The target was fatty acyl-CoA reductase, from the 50 kb inversion clade.

Target sequence: MDLGRVQHFLQGTTILIIGATGFLAKVFLEKVLRVQPDIKKLYLLLRASNSDIASQRLQNEVIQTDLFRVLRDKWGKDFDSFISQKVVVVAGDISLENFGLENVNLQNEMLEEIDIIVNFAACTKFHER

Starting minibinder sequence: MSAEYFLASLKALKALAKKMGSRKYIIMFFDDHPNLGFFVDPDGNLLALAKLDDDGDLKFLDPEPVNISNMTAEEIEELMKKFREKFQ

All structures and binding changes described here were computed predictions, not measurements.

## Variant 1: positions 6 and 52

The binder received leucine in place of Phe6, which had grazed the target's Ala122, and serine in place of Leu52, which had packed against the target's Leu24, Phe28 and Phe120. The predicted bond with the target was far weaker than in the running best, here the starting design. No reliable binding arrangement emerged. Small, polar serine probably suited that hydrophobic patch poorly, although the edits were not separated.

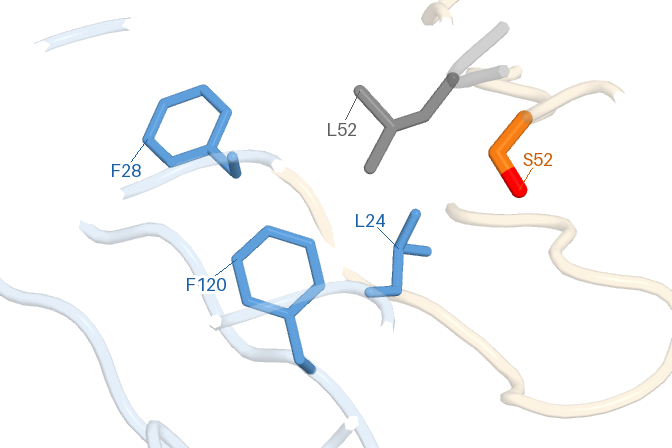
Serine in place of Leu52 near the target's Leu24, Phe28 and Phe120, with the old side chain gray, the new one orange and target residues blue. These views use one predicted model apiece and draw its polar contacts as dashes; the discussion ignores those that don't recur across predictions.

## Variant 2: position 30

Asparagine went in place of Phe30, a binder loop residue that brushed the target's Cys123. This variant was predicted to engage the target less strongly than the running best did. Asn30 still brushed Cys123, but the binder shifted. Despite new contacts elsewhere, its Leu52 left the target's Phe28 and Phe120, a loss of hydrophobic packing that may explain the decline.

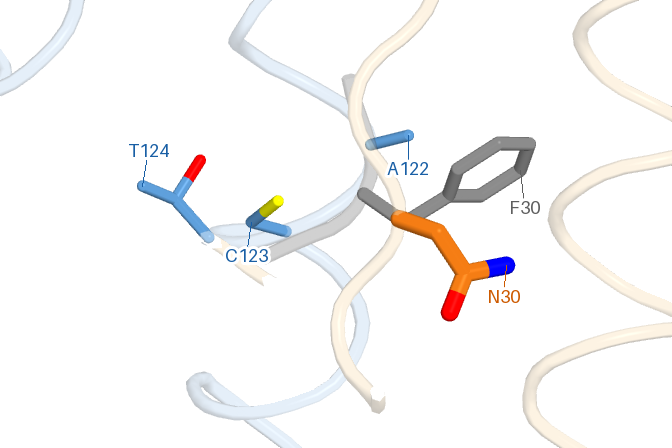
Asparagine in place of Phe30, with the target's Ala122, Cys123 and Thr124.

## Variant 3: positions 62 and 77

Glycine went in place of the binder's Asp62, a loop residue just touching the target's Arg5, and tyrosine in place of Glu77, a helix residue without lasting target contact. Due to these edits, the modelled interaction was severely undermined. The binder found no dependable placement, and the old contacts were too slight to explain why.

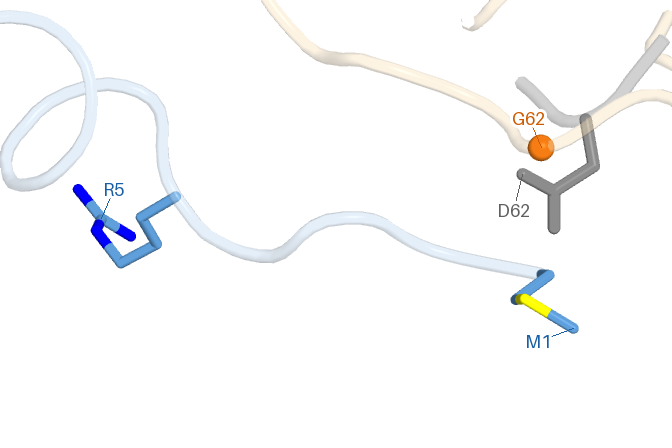
Glycine in place of Asp62, with the target's Met1 and Arg5.

## Variant 4: position 28

Leucine went in place of Met28, which sat on the binder's first strand and lightly touched the target's Asn119. The thing to know about this edit was that it strengthened the predicted interaction. The binder shifted, and Leu28 packed against Asn119. Leucine is branched and less flexible than methionine, so it may have offered a firmer surface. This variant became the running best.

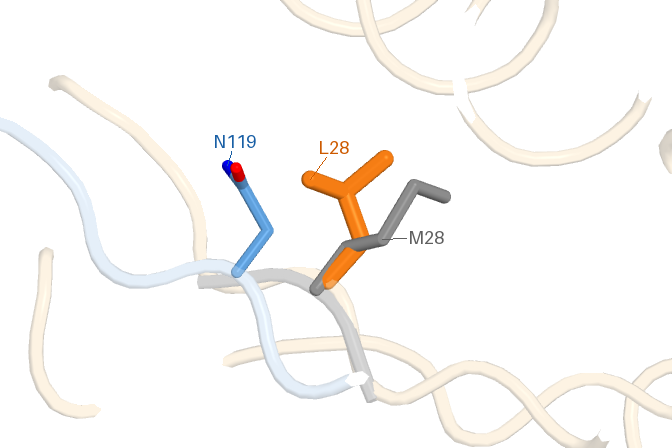
Leucine in place of Met28, with the target's Asn119.

## Variant 5: positions 19 and 32

Arginine went in place of the binder's Lys19, a first-helix residue skimming the target's Glu97, Asn98 and Leu111, and proline in place of Asp32, a loop residue without steady target contact. Predicted binding strength seemed far lower than for the running best. Arg19 hydrogen-bonded to the target's Asn98, while Pro32 made no lasting contact. The binder's Lys24 lost its hydrogen bond to the target's Leu111 backbone, and its Ile27 left the target's Ile116. Either edit could have been responsible.

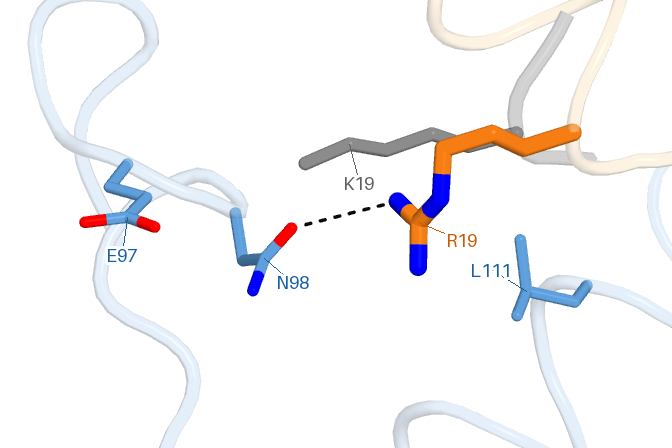
Arginine in place of Lys19, with the target's Glu97, Asn98 and Leu111.

## Variant 6: position 19

Arginine in place of the binder's Lys19, which skimmed the target's Glu97, Asn98 and Leu111, was next tried alone. The predicted effect on binding was negative. Arg19 again hydrogen-bonded to Asn98, and the contacts did not explain the decline. An extra hydrogen bond need not help, since polar groups must give up water to form it.

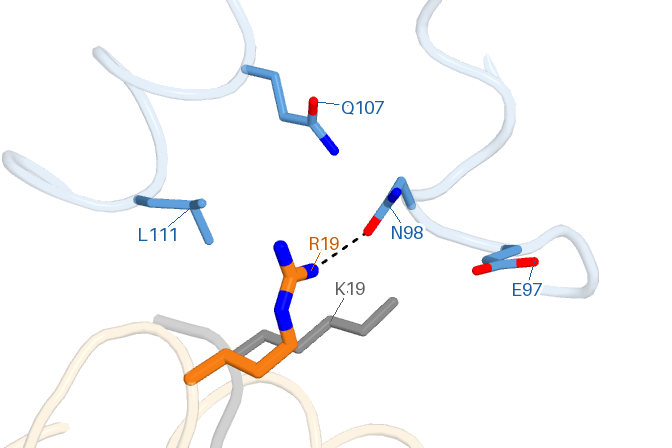
Arginine in place of Lys19, with the target's Glu97, Asn98, Gln107 and Leu111.

## Variant 7: position 32

Proline in place of the binder's Asp32, which had no steady target contact, was also tried alone. The modelled bond with the target was much weaker than in the running best. Pro32 made no lasting contact either, yet the binder's Lys24 and Leu58 lost their holds on the target's Leu111 and Val6, respectively. Proline restricts the backbone and may have distorted this loop. This edit alone sufficed for a drop as large in kind as variant 5's.

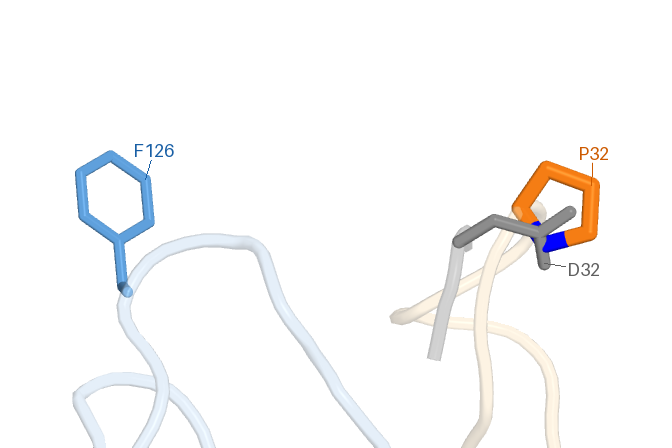
Proline in place of Asp32, with the target's Phe126.

## Variant 8: positions 24 and 54

Two binder loops changed. Valine went in place of Lys24, which had hydrogen-bonded to the backbone of the target's Leu111 and Ile114 and packed on Ile114 and Asp115. Proline went in place of Asp54, which grazed the target's Val27. This variant was predicted to engage the target more strongly than the running best did.

Val24 packed on the target's Ile116 and Ile117, while Pro54 still grazed Val27. The binder's Asp62 gained a salt bridge to the target's Arg5, although its Ile27 and Leu52 left the target's Ile116 and Phe120, respectively. Compact, hydrophobic valine plausibly suited the isoleucines, but proline may also have contributed. Both edits were carried forward.

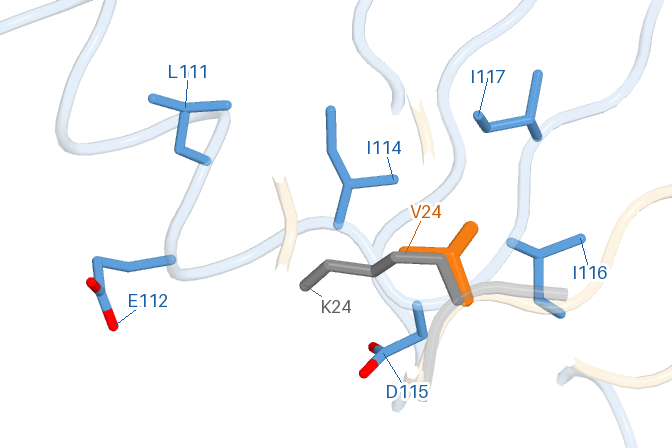
Valine in place of Lys24, with the target's Leu111, Ile114, Asp115, Ile116 and Ile117.

## Variant 9: positions 23 and 60

Phenylalanine went in place of the binder's Arg23, a loop residue brushing the target's Asp115, and isoleucine in place of Phe60, which packed from the fourth strand on the target's Met1, Arg5, Val6 and Phe9. Due to these edits, the computed interaction was badly undermined. Phe23 still brushed Asp115, and Ile60 only skimmed the target's Asp2, Leu3 and Val6. Removing a positive charge beside aspartate may have hurt, as may isoleucine's shorter reach.

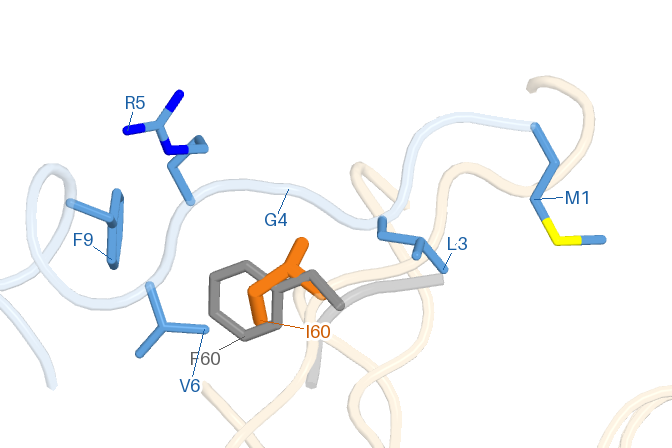
Isoleucine in place of Phe60, with the target's Met1, Arg5, Val6 and Phe9.

## Variant 10: positions 27 and 29

Leucine went in place of Ile27 and methionine in place of Phe29, both on the binder's first strand. Ile27 had made backbone hydrogen bonds with the target's Ile117 and Asn119, and Phe29 with Asn119. Both packed on the target's Val118, and Phe29 also on Phe120. These edits greatly weakened the predicted interaction.

The backbone bonds survived, but Met29 did not pack on Val118, and binder contacts with the target's Arg5, Phe9 and Leu24 disappeared. Hydrophobicity alone seemed insufficient here, suggesting that shape mattered.

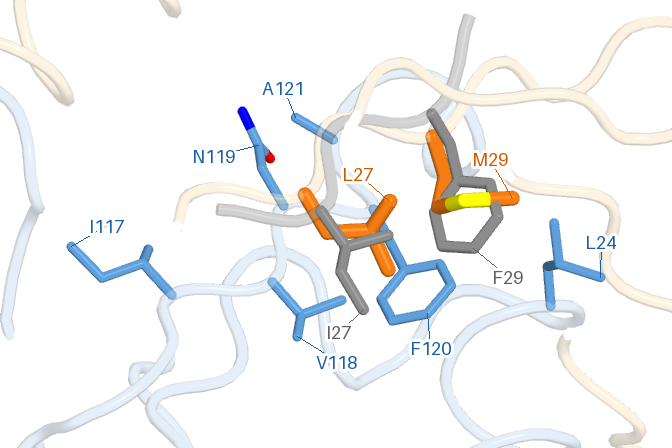
Leucine in place of Ile27 and methionine in place of Phe29, with the target's Ile117, Val118, Asn119 and Phe120.

## Variant 11: positions 27 and 29

Tyrosine went in place of the binder's Ile27 and leucine in place of Phe29, the pair covering the target's Val118 and bonding to its strand. Computed binding strength seemed far lower than for the running best. No convincing complex formed. Tyrosine may have crowded the site, or leucine may have underfilled the space left by the ring.

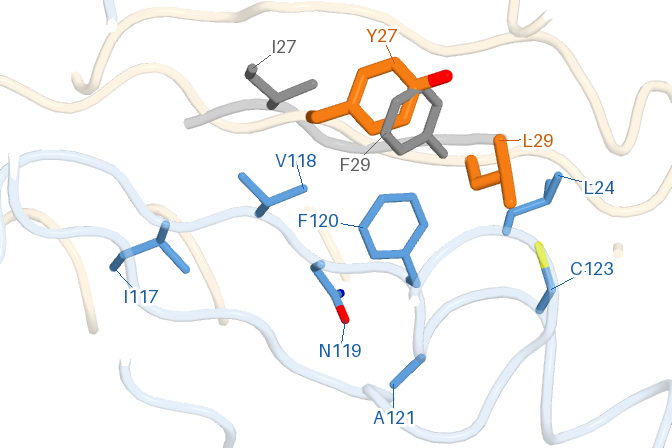
Tyrosine in place of Ile27 and leucine in place of Phe29, with the target's Ile117, Val118, Asn119 and Phe120.

## Variant 12: positions 34 and 59

Leucine went in place of the binder's Pro34, which packed from a loop on the target's Leu24, and arginine in place of Lys59, a fourth-strand residue grazing the target's Val6. The modelled effect on binding was strongly negative. Leu34 kept the packing, but Arg59 made no steady contact, and the binder's Leu58 left Val6. That loss or a looser loop could have been the cause.

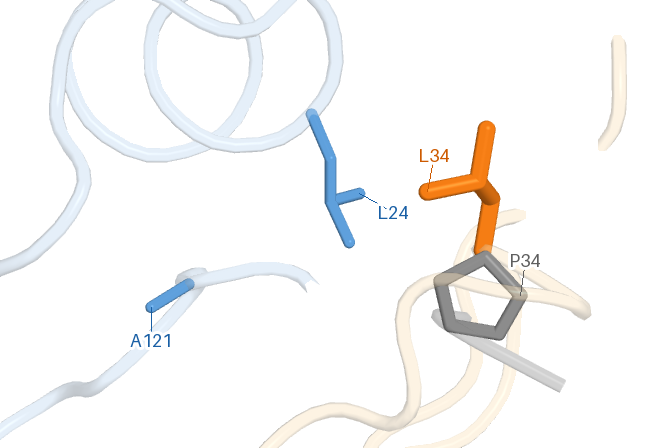
Leucine in place of Pro34, with the target's Leu24 and Ala121.

## Variant 13: position 13

Alanine went in place of Leu13, which packed from the binder's first helix against the target's Asn119. The predicted bond with the target was far weaker than in the running best. Ala13 merely brushed the target's Ile117. Because this edit came alone, it pointed directly to position 13, where a methyl group probably left too much space unfilled.

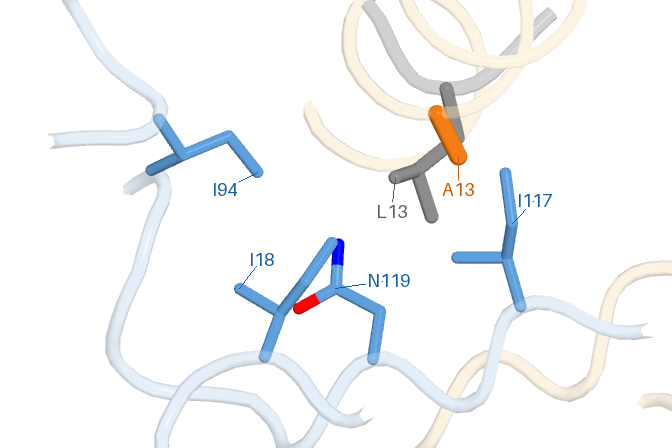
Alanine in place of Leu13, with the target's Ile18, Ile94, Ile117 and Asn119.

## Variant 14: positions 19 and 26

Glutamine went in place of the binder's Lys19, which skimmed the target's Asn98 and Leu111, and leucine in place of Ile26, a first-strand residue just touching the target's Ile117. This variant was predicted to engage the target much less strongly than the running best did. Gln19 hydrogen-bonded to Asn98 and Leu26 packed on Ile117, but the binder lost packing on the target's Phe9 and the salt bridge to its Arg5. As with arginine, bonding to Asn98 brought no overall gain, though neither edit was isolated.

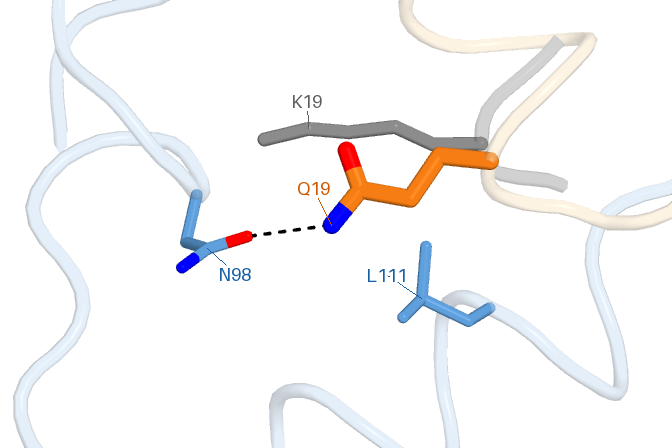
Glutamine in place of Lys19, with the target's Asn98 and Leu111.

## Variant 15: positions 27 and 52

Glutamate went in place of the binder's Ile27, which paired with the target's strand and packed on Val118, and valine in place of Leu52, which packed on the target's Leu24 and Phe28. Due to these edits, the predicted interaction was heavily undermined. The binder shifted, Glu27 lost the backbone bonds, and Val52 retained only Leu24. A charge against hydrophobic Val118 was probably costly, and the shorter valine may have added to the loss.

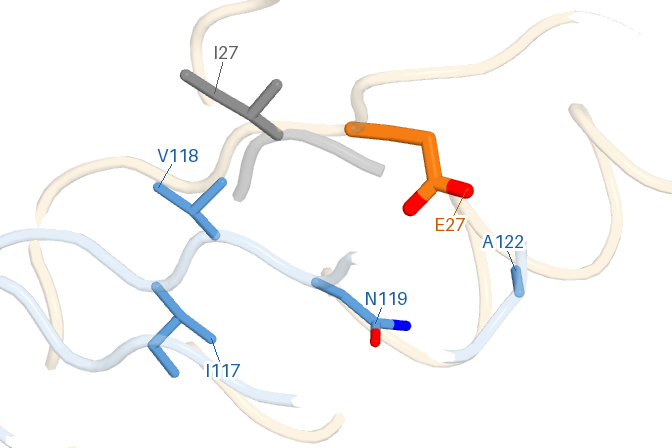
Glutamate in place of Ile27, with the target's Ile117, Val118 and Asn119.

## Variant 16: positions 24 and 29

Leucine went in place of the binder's Val24, which packed on the target's Ile116 and Ile117, and histidine in place of Phe29, which covered the target's Val118 and Phe120. These edits sharply weakened the modelled interaction. The binder had no trustworthy placement. Histidine's polar ring may have suited that greasy surface poorly, though leucine's extra bulk could also have mattered.

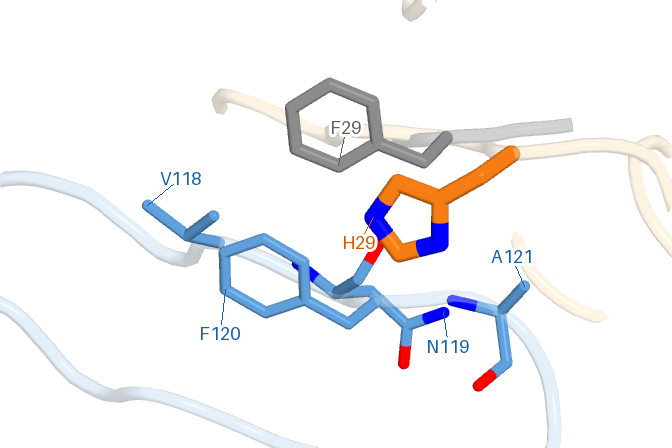
Histidine in place of Phe29, laid onto the earlier design's pose, with the target's Val118, Asn119 and Phe120.

## Variant 17: positions 25 and 29

Lysine went in place of the binder's Tyr25, whose backbone bonded to the target's Asp115 and Ile117, and glutamine in place of Phe29, which covered the target's Val118 and Phe120. Predicted binding strength seemed far lower than for the running best. The binder shifted, and Lys25 kept only the Asp115 bond. Gln29 hydrogen-bonded to and packed on the target's Asn119, leaving the hydrophobic pair. Losing that packing probably weakened the strand pairing, although lysine's share was unknown.

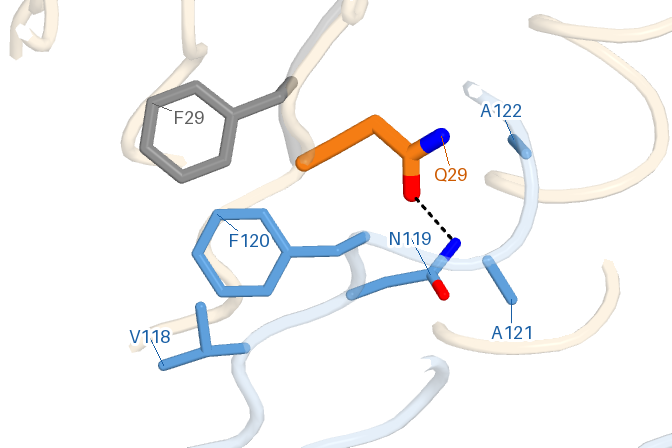
Glutamine in place of Phe29, with the target's Val118, Asn119 and Phe120.

## Variant 18: positions 25 and 60

Arginine went in place of the binder's Tyr25, which paired with the target's Asp115 and Ile117, and methionine in place of Phe60, which packed on the target's Met1, Arg5, Val6 and Phe9. The predicted effect on binding was positive.

Arg25 kept both backbone bonds, while Met60 packed only on Met1. The binder's Val24 left the target's Ile116, but its Arg23 gained a hydrogen bond to the target's Leu111 backbone and its Leu52 regained the target's Phe120. These indirect gains may have outweighed the lost packing, though neither edit could be credited alone. Both were kept.

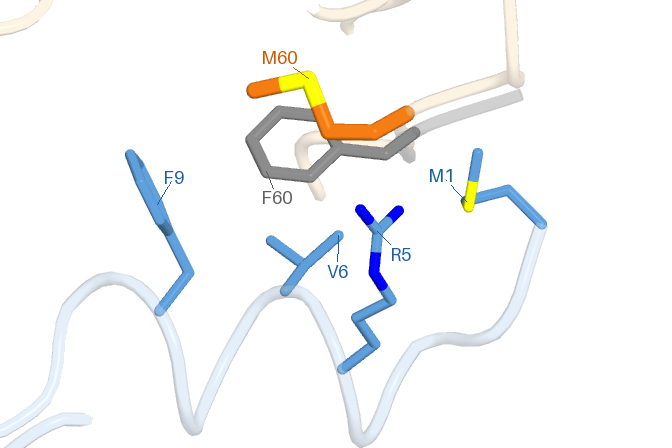
Methionine in place of Phe60, with the target's Met1, Arg5, Val6 and Phe9.

## What the predictions favored

Variant 18 was the best design overall, with a confidently modelled interface and far stronger predicted binding than the start. It carried valine in place of Lys24, arginine in place of Tyr25, leucine in place of Met28, proline in place of Asp54 and methionine in place of Phe60.

Final sequence: MSAEYFLASLKALKALAKKMGSRVRIILFFDDHPNLGFFVDPDGNLLALAKLDPDGDLKMLDPEPVNISNMTAEEIEELMKKFREKFQ

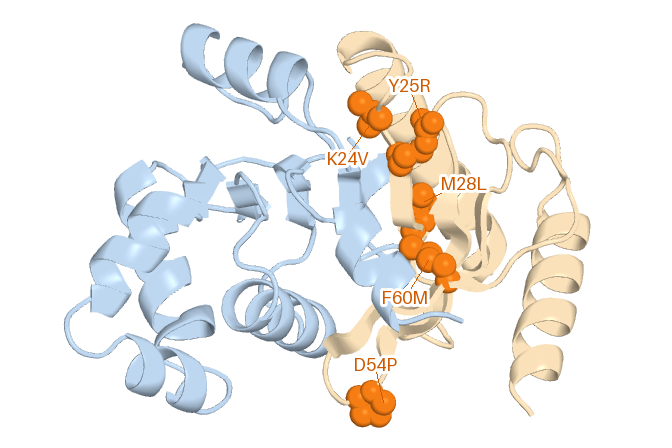
The final complex, with the target pale blue, the binder pale orange and side chains that differ from the start as orange spheres.

The predictions favored a binder strand pairing through positions 25, 27 and 29 with the target's Asp115, Ile117 and Asn119. Ile27 and Phe29 covered the target's Val118, with Phe29 also reaching Phe120. Every replacement of either fared much worse, though always alongside another edit. Nearby, the favored design had compact valine at 24 and leucine at 28.

Hydrophobic binder side chains surrounded this strand: Leu13 against the target's Ile94 and Asn119, Leu16 against Phe99 and Ile117, Met20 against Leu111 and Ile114, Leu52 against Leu24, Phe28 and Phe120, and Leu58 against Val6 and Phe28. Complementary charges completed the interface, with the binder's Arg23 meeting the target's Asp115 and its Asp55 and Asp57 meeting the target's Lys31.

The predictions argued against shrinking the binder's Leu13 or Leu52, putting polar groups at 27 or 29, placing asparagine at 30 or proline at 32, and trading Lys19 for a hydrogen bond to the target's Asn98.